# Designing an antibody Fv against YgiN

The target is the quinol monooxygenase YgiN from Streptomyces: MPIAAVMTFQGATLDQYDQALADMGFTPGGAAAPGELFHFATAIDGGIRITEIWESPDQFEAFTRDVVGPAAAKAGITELPEVSVVPIHNHLSA

The starting Fv, numbered sequentially along each chain, is: VH: QVQLQQSGAELVKPGASVKLSCKASGYSDAGLAINWVRQRPEQGLEWIGWIAPGSGKTQYNEKFKGKATLTTDTSSSTAYMQLSRLTSEDSAVYFCARPDILALMTYWGQGTLVTVSA VL: DIVMTQSPATLSVTPGDRVSLSCRASQSTEYNVHWYQQKSHESPRLLIKYTAILDSGIPSRFSGSGSGSDFTLSINSVEPEDVGVYYCQNHINGRITFGAGTKLELK

Predicted structure:
Amino acid sequence: MPIAAVMTFQGATLDQYDQALADMGFTPGGAAAPGELFHFATAIDGGIRITEIWESPDQFEAFTRDVVGPAAAKAGITELPEVSVVPIHNHLSA
Amino acid sequence: QVQLQQSGAELVKPGASVKLSCKASGYSDAGLAINWVRQRPEQGLEWIGWIAPGSGKTQYNEKFKGKATLTTDTSSSTAYMQLSRLTSEDSAVYFCARPDILALMTYWGQGTLVTVSA
Amino acid sequence: DIVMTQSPATLSVTPGDRVSLSCRASQSTEYNVHWYQQKSHESPRLLIKYTAILDSGIPSRFSGSGSGSDFTLSINSVEPEDVGVYYCQNHINGRITFGAGTKLELK
Repeated sequence: MPIAAVMTFQGATLDQYDQALADMGFTPGGAAAPGELFHFATAIDGGIRITEIWESPDQFEAFTRDVVGPAAAKAGITELPEVSVVPIHNHLSA
Repeated sequence: QVQLQQSGAELVKPGASVKLSCKASGYSDAGLAINWVRQRPEQGLEWIGWIAPGSGKTQYNEKFKGKATLTTDTSSSTAYMQLSRLTSEDSAVYFCARPDILALMTYWGQGTLVTVSA
Repeated sequence: DIVMTQSPATLSVTPGDRVSLSCRASQSTEYNVHWYQQKSHESPRLLIKYTAILDSGIPSRFSGSGSGSDFTLSINSVEPEDVGVYYCQNHINGRITFGAGTKLELK
């Protein structure tokens, strides 16, 4: 069941996001994680928002718990995000 | 795996204070918040608050402001909750729980029984 | 603050019954309702995440549905080991709210 996940990190910066991404081995504009169909990060007032499309909730949760969590903490992101996870009815891509 | 070990049962008199502990082990992302939950006899779960170990930031259920004080010792991976001015209505089991980054309370301690008795 | 209202307070069942437990949020919360099971003298256990996603190792007889303000936990064939209290929970703006619980017991 494909899902959309939106994570909002109040108090976090794009510099911290960039550090976490590099620590996880990702490059700007490069490939996403196995099972991640799309990923983007935006600045918002007072923080950042990460939007992701995943093939399944299990892949999203395992990756976020085991990989993103440690990298975020190392980058100085210590507060829990607000998280929204919804099933995807349809997705179109270029 | 992550384990949360809570301190032992407390038997105390009205008006006293107690300090409960919750130690994470196995491995721990010490940056993630620790939540505290009260369960009085034959009653449901009540969220007390959380503390983020790195920043020390807290958020409390309004009902427990002035009653509960949350602290941490990051060097020992231990969270603490002090309950003050105890009455018999504070007799309960107190759980700590650690959410994962998704704010889902995945890891629970075993609970600490606090009995307030004259 | 969001109030999570669960009904019924107690549900007496026979093994094999199909049951549904209700949870209503005082405000729309999209899919941000999670369900916990607590057996006697145990810590709560995460059961269902984001309305309908089973946690790892949870039997397929459990399912969840709903959106917005109305949410349901279903057990399609109750087993004796399912006895316990079921709590729904919402997380919004850093704040956590539990419902009062539904006690599932055998006749």

Every structure and outcome here is a computed prediction, not a laboratory measurement.

## The light and heavy loops

What does L:N93F do in CDR-L3? (L: and H: mark the binder's light and heavy chains; unprefixed residues are the target's.) It is predicted to diminish binding. Neither the start nor this candidate settles into a reliable pose, so contacts cannot say why.

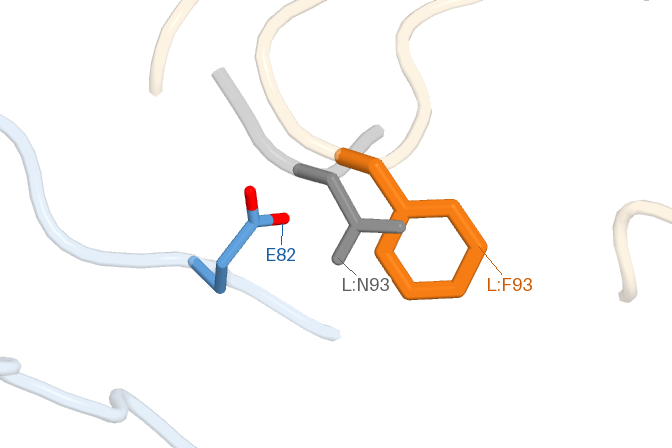
L:N93F near E82, with the old side chain gray, the new one orange and target residues blue. These views use one predicted model apiece and draw its polar contacts as dashes; only those that persist from model to model count as bonds in the text.

How about H:D29E/H:D100K, which lengthens an acid in CDR-H1 and reverses a charge in CDR-H3? The pair is predicted to destabilize the complex. Placement remains uncertain, and the start stays the incumbent.

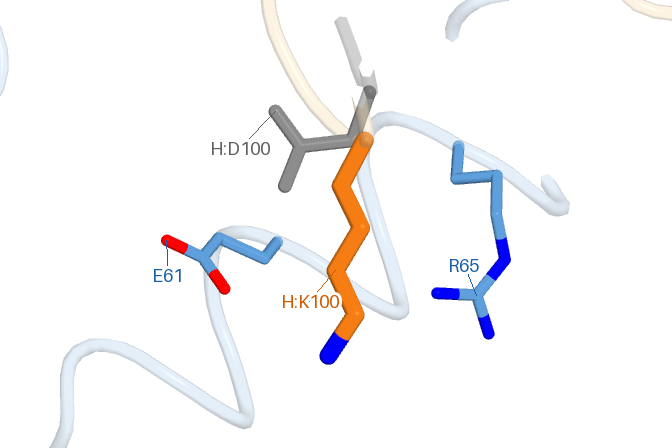
H:D100K with E61 and R65, the old binder overlaid on the new pose.

What happens with L:I53F/L:G94N? Predicted binding gets a boost, making this the incumbent. A defined pose appears: in CDR-L2, L:F53 rests against the largely nonpolar M1, I3, P57 and V85, while L:N94 hydrogen-bonds to the L80 backbone and uses its own backbone to bond with E82. Either replacement could be responsible.

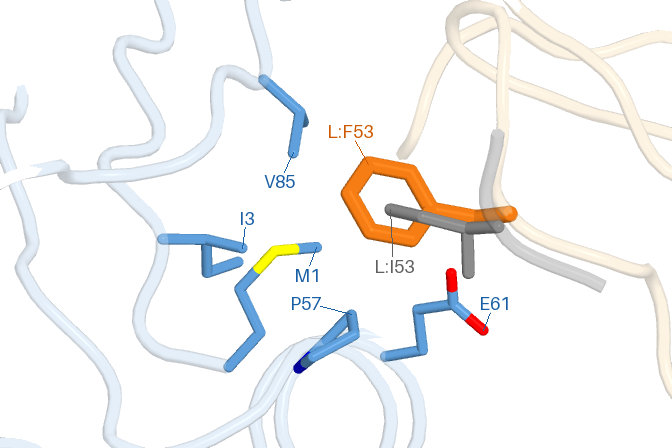
L:I53F among M1, I3, P57, E61 and V85.

Does CDR-H2 take to H:S55R? This replacement is predicted to diminish binding. The serine only grazes T78, and with arginine the pose becomes unreliable, perhaps because a long, charged side chain fits poorly there.

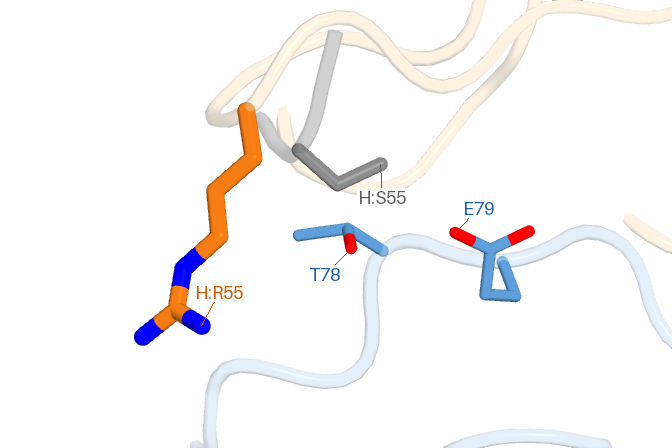
H:S55R near T78 and E79, the variant overlaid on the earlier pose.

And a pair of threonines, H:S55T/L:N94T? The complex is predicted to be destabilized, again without a dependable pose. The shorter, branched threonine may fail to reproduce the hydrogen bonding of L:N94, though H:T55 could also contribute.

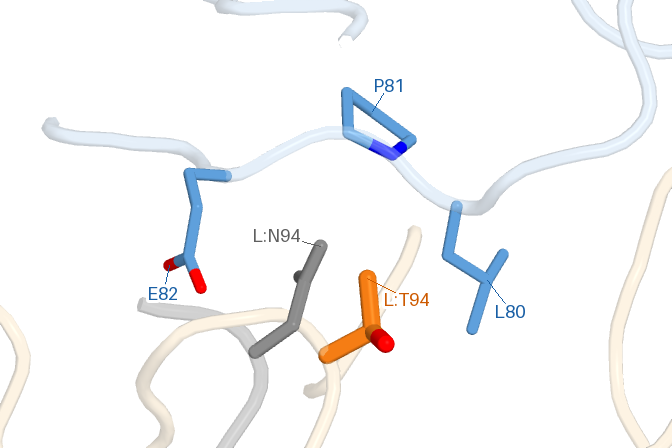
L:N94T beside L80, P81 and E82.

What comes of H:L102F/L:Y50M? Predicted binding diminishes sharply. In the incumbent, H:L102 lies against F60, E61 and T64, and L:Y50 covers V83 and V85. Reshaping both contacts at once plausibly explains why no clear pose survives.

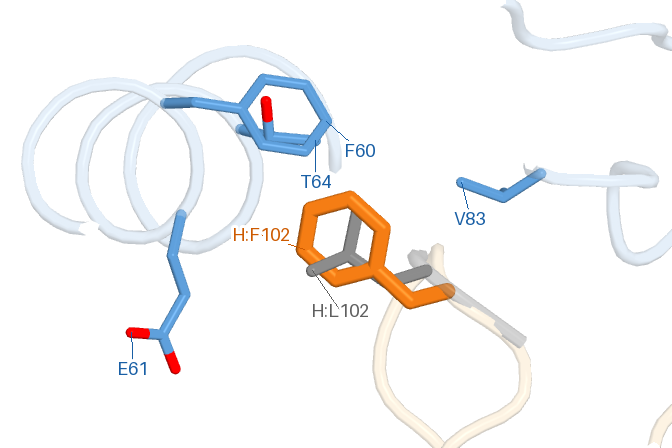
H:L102F with F60, E61, T64 and V83.

## Around CDR-H1 and CDR-L2

What if the smallest side chain becomes the largest, with H:G31W? This is predicted to stabilize the complex, and it becomes the incumbent. Glycine merely brushes A73 and T78, whereas tryptophan nestles among F9, T64, V68, G69, L80 and P81, probably burying considerable nonpolar surface. The pose shifts too: H:W50 meets L80, H:I101 meets F60 and H:D100 forms a salt bridge with R65, while L:Y50 leaves V83.

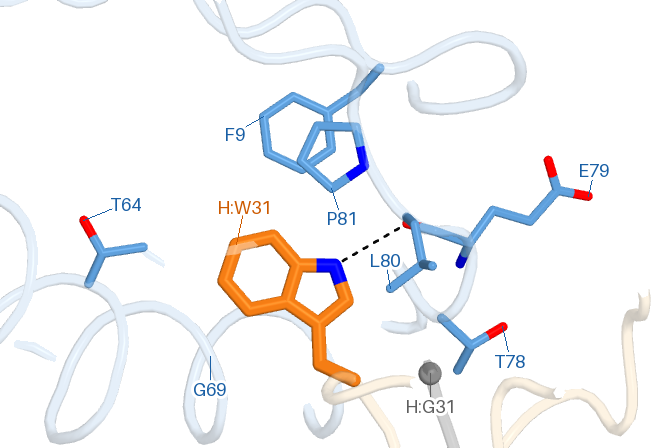
H:G31W with F9, T64, G69, T78, E79, L80 and P81.

How do the polar replacements H:L32K/H:L104N fare? They are predicted to diminish binding. H:L32 packs against R65, but lysine hardly reaches it, possibly through repulsion between positive charges. Position H:104 loses its faint contact with E61, and packing of H:D100 on R65 and L:K49 on E61 also disappears.

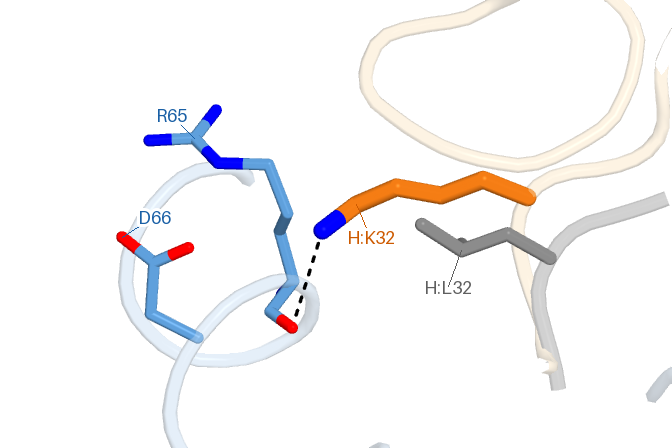
H:L32K near R65 and D66.

What follows from removing a ring with L:F53G? The predicted complex is destabilized. Phenylalanine spans M1, I3, P57 and P87, while glycine keeps only a glancing contact with M1. L:D55 also comes near the like-charged D58, and H:K57 stops packing against E79. This lone replacement suggests that the ring matters in its own right.

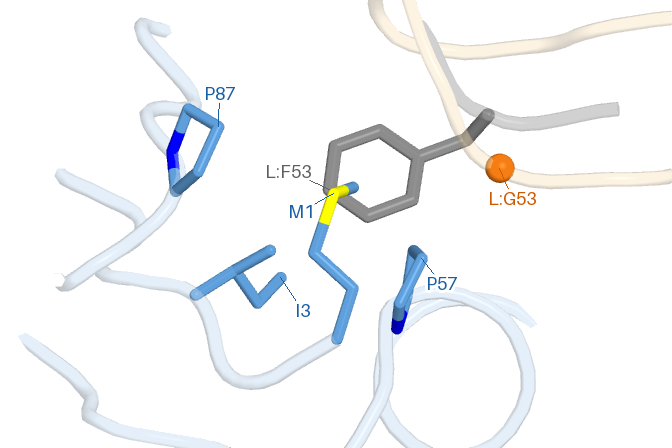
L:F53G with M1, I3, P57 and P87.

## The E82 strand and the R65 helix

Does trimming CDR-L3 with L:H91S/L:N93G matter? Predicted binding is essentially unchanged, and the incumbent stays. Light contacts from L:H91 to E82 and V83 vanish, as do backbone hydrogen bonds from L:93 and L:N94 to E82 and some packing elsewhere, while L:F53 gains V86. The contacts do not explain why these losses cost so little.

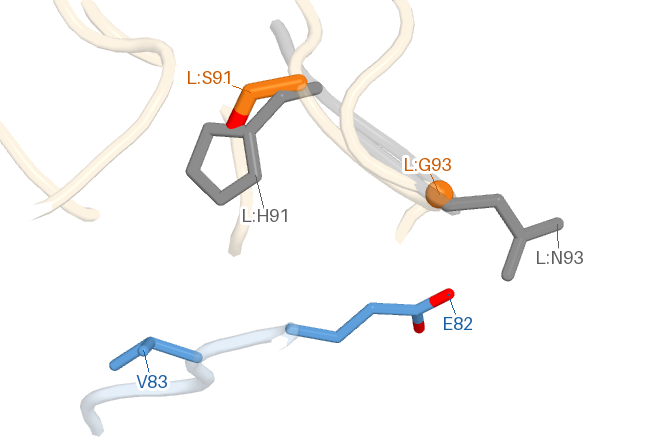
L:N93G and L:H91S beside E82 and V83.

What about a replacement in each heavy loop, H:D29Y/H:S55N/H:A103L? Together they are predicted to boost binding, and all carry forward. H:Y29 keeps the aspartate's packing against G69 and P70 and adds a hydrogen bond to the R65 backbone. H:N55 turns a passing touch on T78 into a bond with its backbone, and H:L103 just reaches L80, where alanine had no lasting contact. The credit cannot be divided among them.

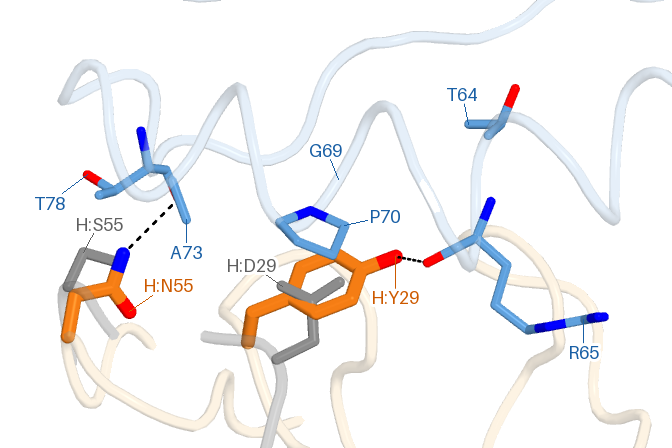
H:D29Y and H:S55N with T64, R65, G69, P70, A73 and T78.

Where does H:Y29W/L:K49H lead? It is predicted to destabilize the complex. The bulkier tryptophan retains none of tyrosine's contacts with R65, G69 and P70. In the framework, L:K49 forms salt bridges with D58 and E61, whereas the shorter, mostly neutral histidine offers only a hydrogen bond to E61. Either loss could hurt.

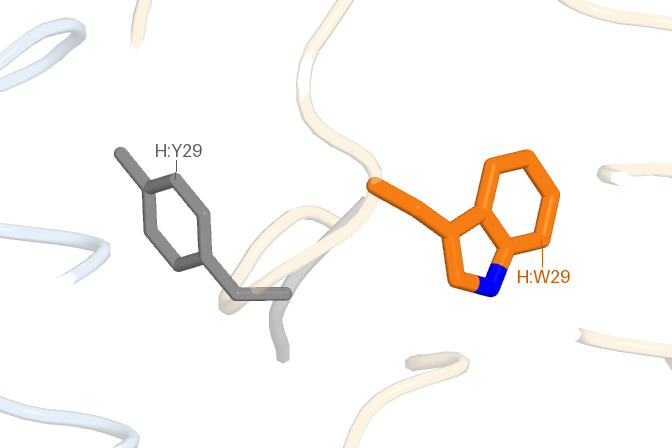
H:Y29W, the old binder overlaid on the new pose, with no target residue close enough to draw.

## CDR-H3 and its surroundings

What is the effect of H:K57L/H:L102P? The pair is predicted to stabilize the complex and becomes the incumbent. H:L57 gives up lysine's salt bridge with E79 and only skims T78. H:P102 keeps leucine's contacts with L80 and P81 but yields V83 to H:I101. L:F53 gains V86, while CDR-L1 loses contacts with V83, S84 and P87. This exchange does not obviously explain the gain, though proline may stiffen CDR-H3 in a useful shape.

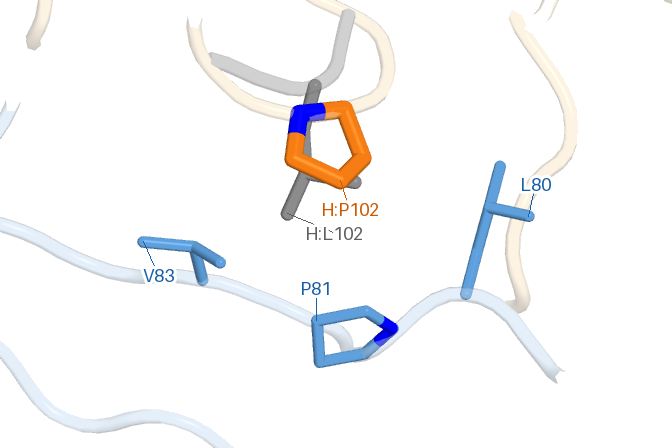
H:L102P with L80, P81 and V83.

How does H:Y29F/L:H91S compare? Binding is predicted to diminish. Phenylalanine still lies against G69 and P70 but, lacking the hydroxyl, makes no bond to the R65 backbone. Serine loses the hydrogen bond that L:H91 now makes to E82, although H:N55 regains its bond to T78. L:H91S was tolerated in an earlier pair, which points tentatively to the hydroxyl, but the histidine had less to lose then.

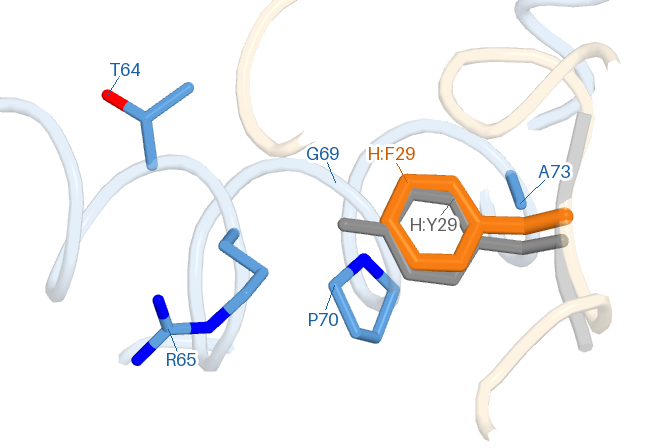
H:Y29F with T64, R65, G69, P70 and A73.

And H:P99S/H:L104Y/L:I92K? These replacements are predicted to destabilize the complex. Position H:99 stays clear of the target, L:92 still only brushes E82, and H:Y104 turns a faint contact with E61 into a hydrogen bond. Despite further gains at R65, T78 and P81, H:I101 loses F60 and E61, and H:P102 loses L80. Removing the proline may loosen the loop, but that replacement is not tested alone.

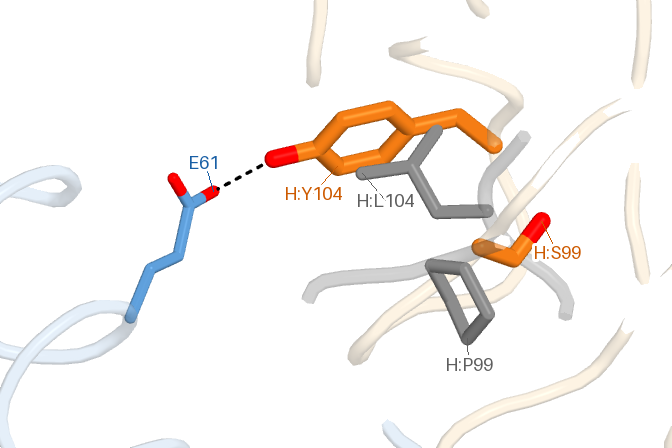
H:L104Y and H:P99S, with E61.

## The whole interface

The best design combines H:D29Y/H:G31W/H:S55N/H:K57L/H:L102P/H:A103L with L:I53F/L:G94N. It has a confidently modelled interface and is predicted to bind far better than the start.

Its sequence is: VH: QVQLQQSGAELVKPGASVKLSCKASGYSYAWLAINWVRQRPEQGLEWIGWIAPGNGLTQYNEKFKGKATLTTDTSSSTAYMQLSRLTSEDSAVYFCARPDIPLLMTYWGQGTLVTVSA VL: DIVMTQSPATLSVTPGDRVSLSCRASQSTEYNVHWYQQKSHESPRLLIKYTAFLDSGIPSRFSGSGSGSDFTLSINSVEPEDVGVYYCQNHINNRITFGAGTKLELK

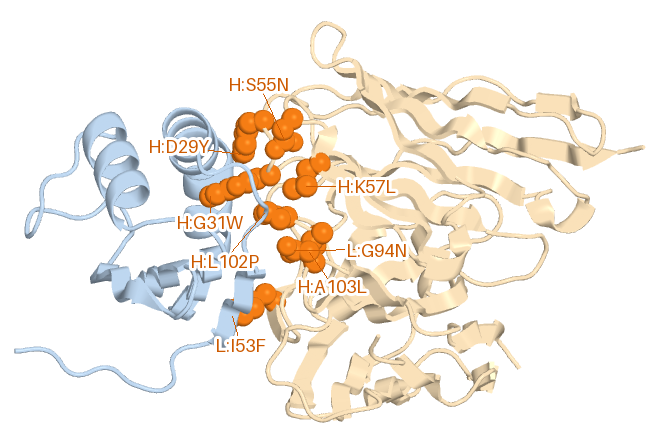
The final complex, target pale blue and binder pale orange, with side chains that differ from the start as orange spheres.

The predictions favor aromatic side chains on two largely nonpolar patches: tryptophan at H:31 against F9, V68 and P81, and phenylalanine at L:53 against M1, I3, P57 and P87. These have the clearest support, since each outperforms glycine in a single replacement. Nonpolar H:I101, H:P102 and H:W50, together with L:Y50, cover F60, L80, V83 and V85.

Around that packing, the modelled interface pairs opposite charges: H:D100 with R65, and L:K49 with D58 and E61. Hydrogen bonds run from tyrosine at H:29 to the R65 backbone, asparagine at L:94 to the L80 backbone, and histidine at L:91 to E82.

The predictions disfavor glycine at L:53, arginine at H:55 and, in the starting design, phenylalanine at L:93. With less certainty, because they come in combinations, they also argue against other aromatics at H:29, lysine at H:32, phenylalanine at H:102, and polar gains that cost CDR-H3 its packing.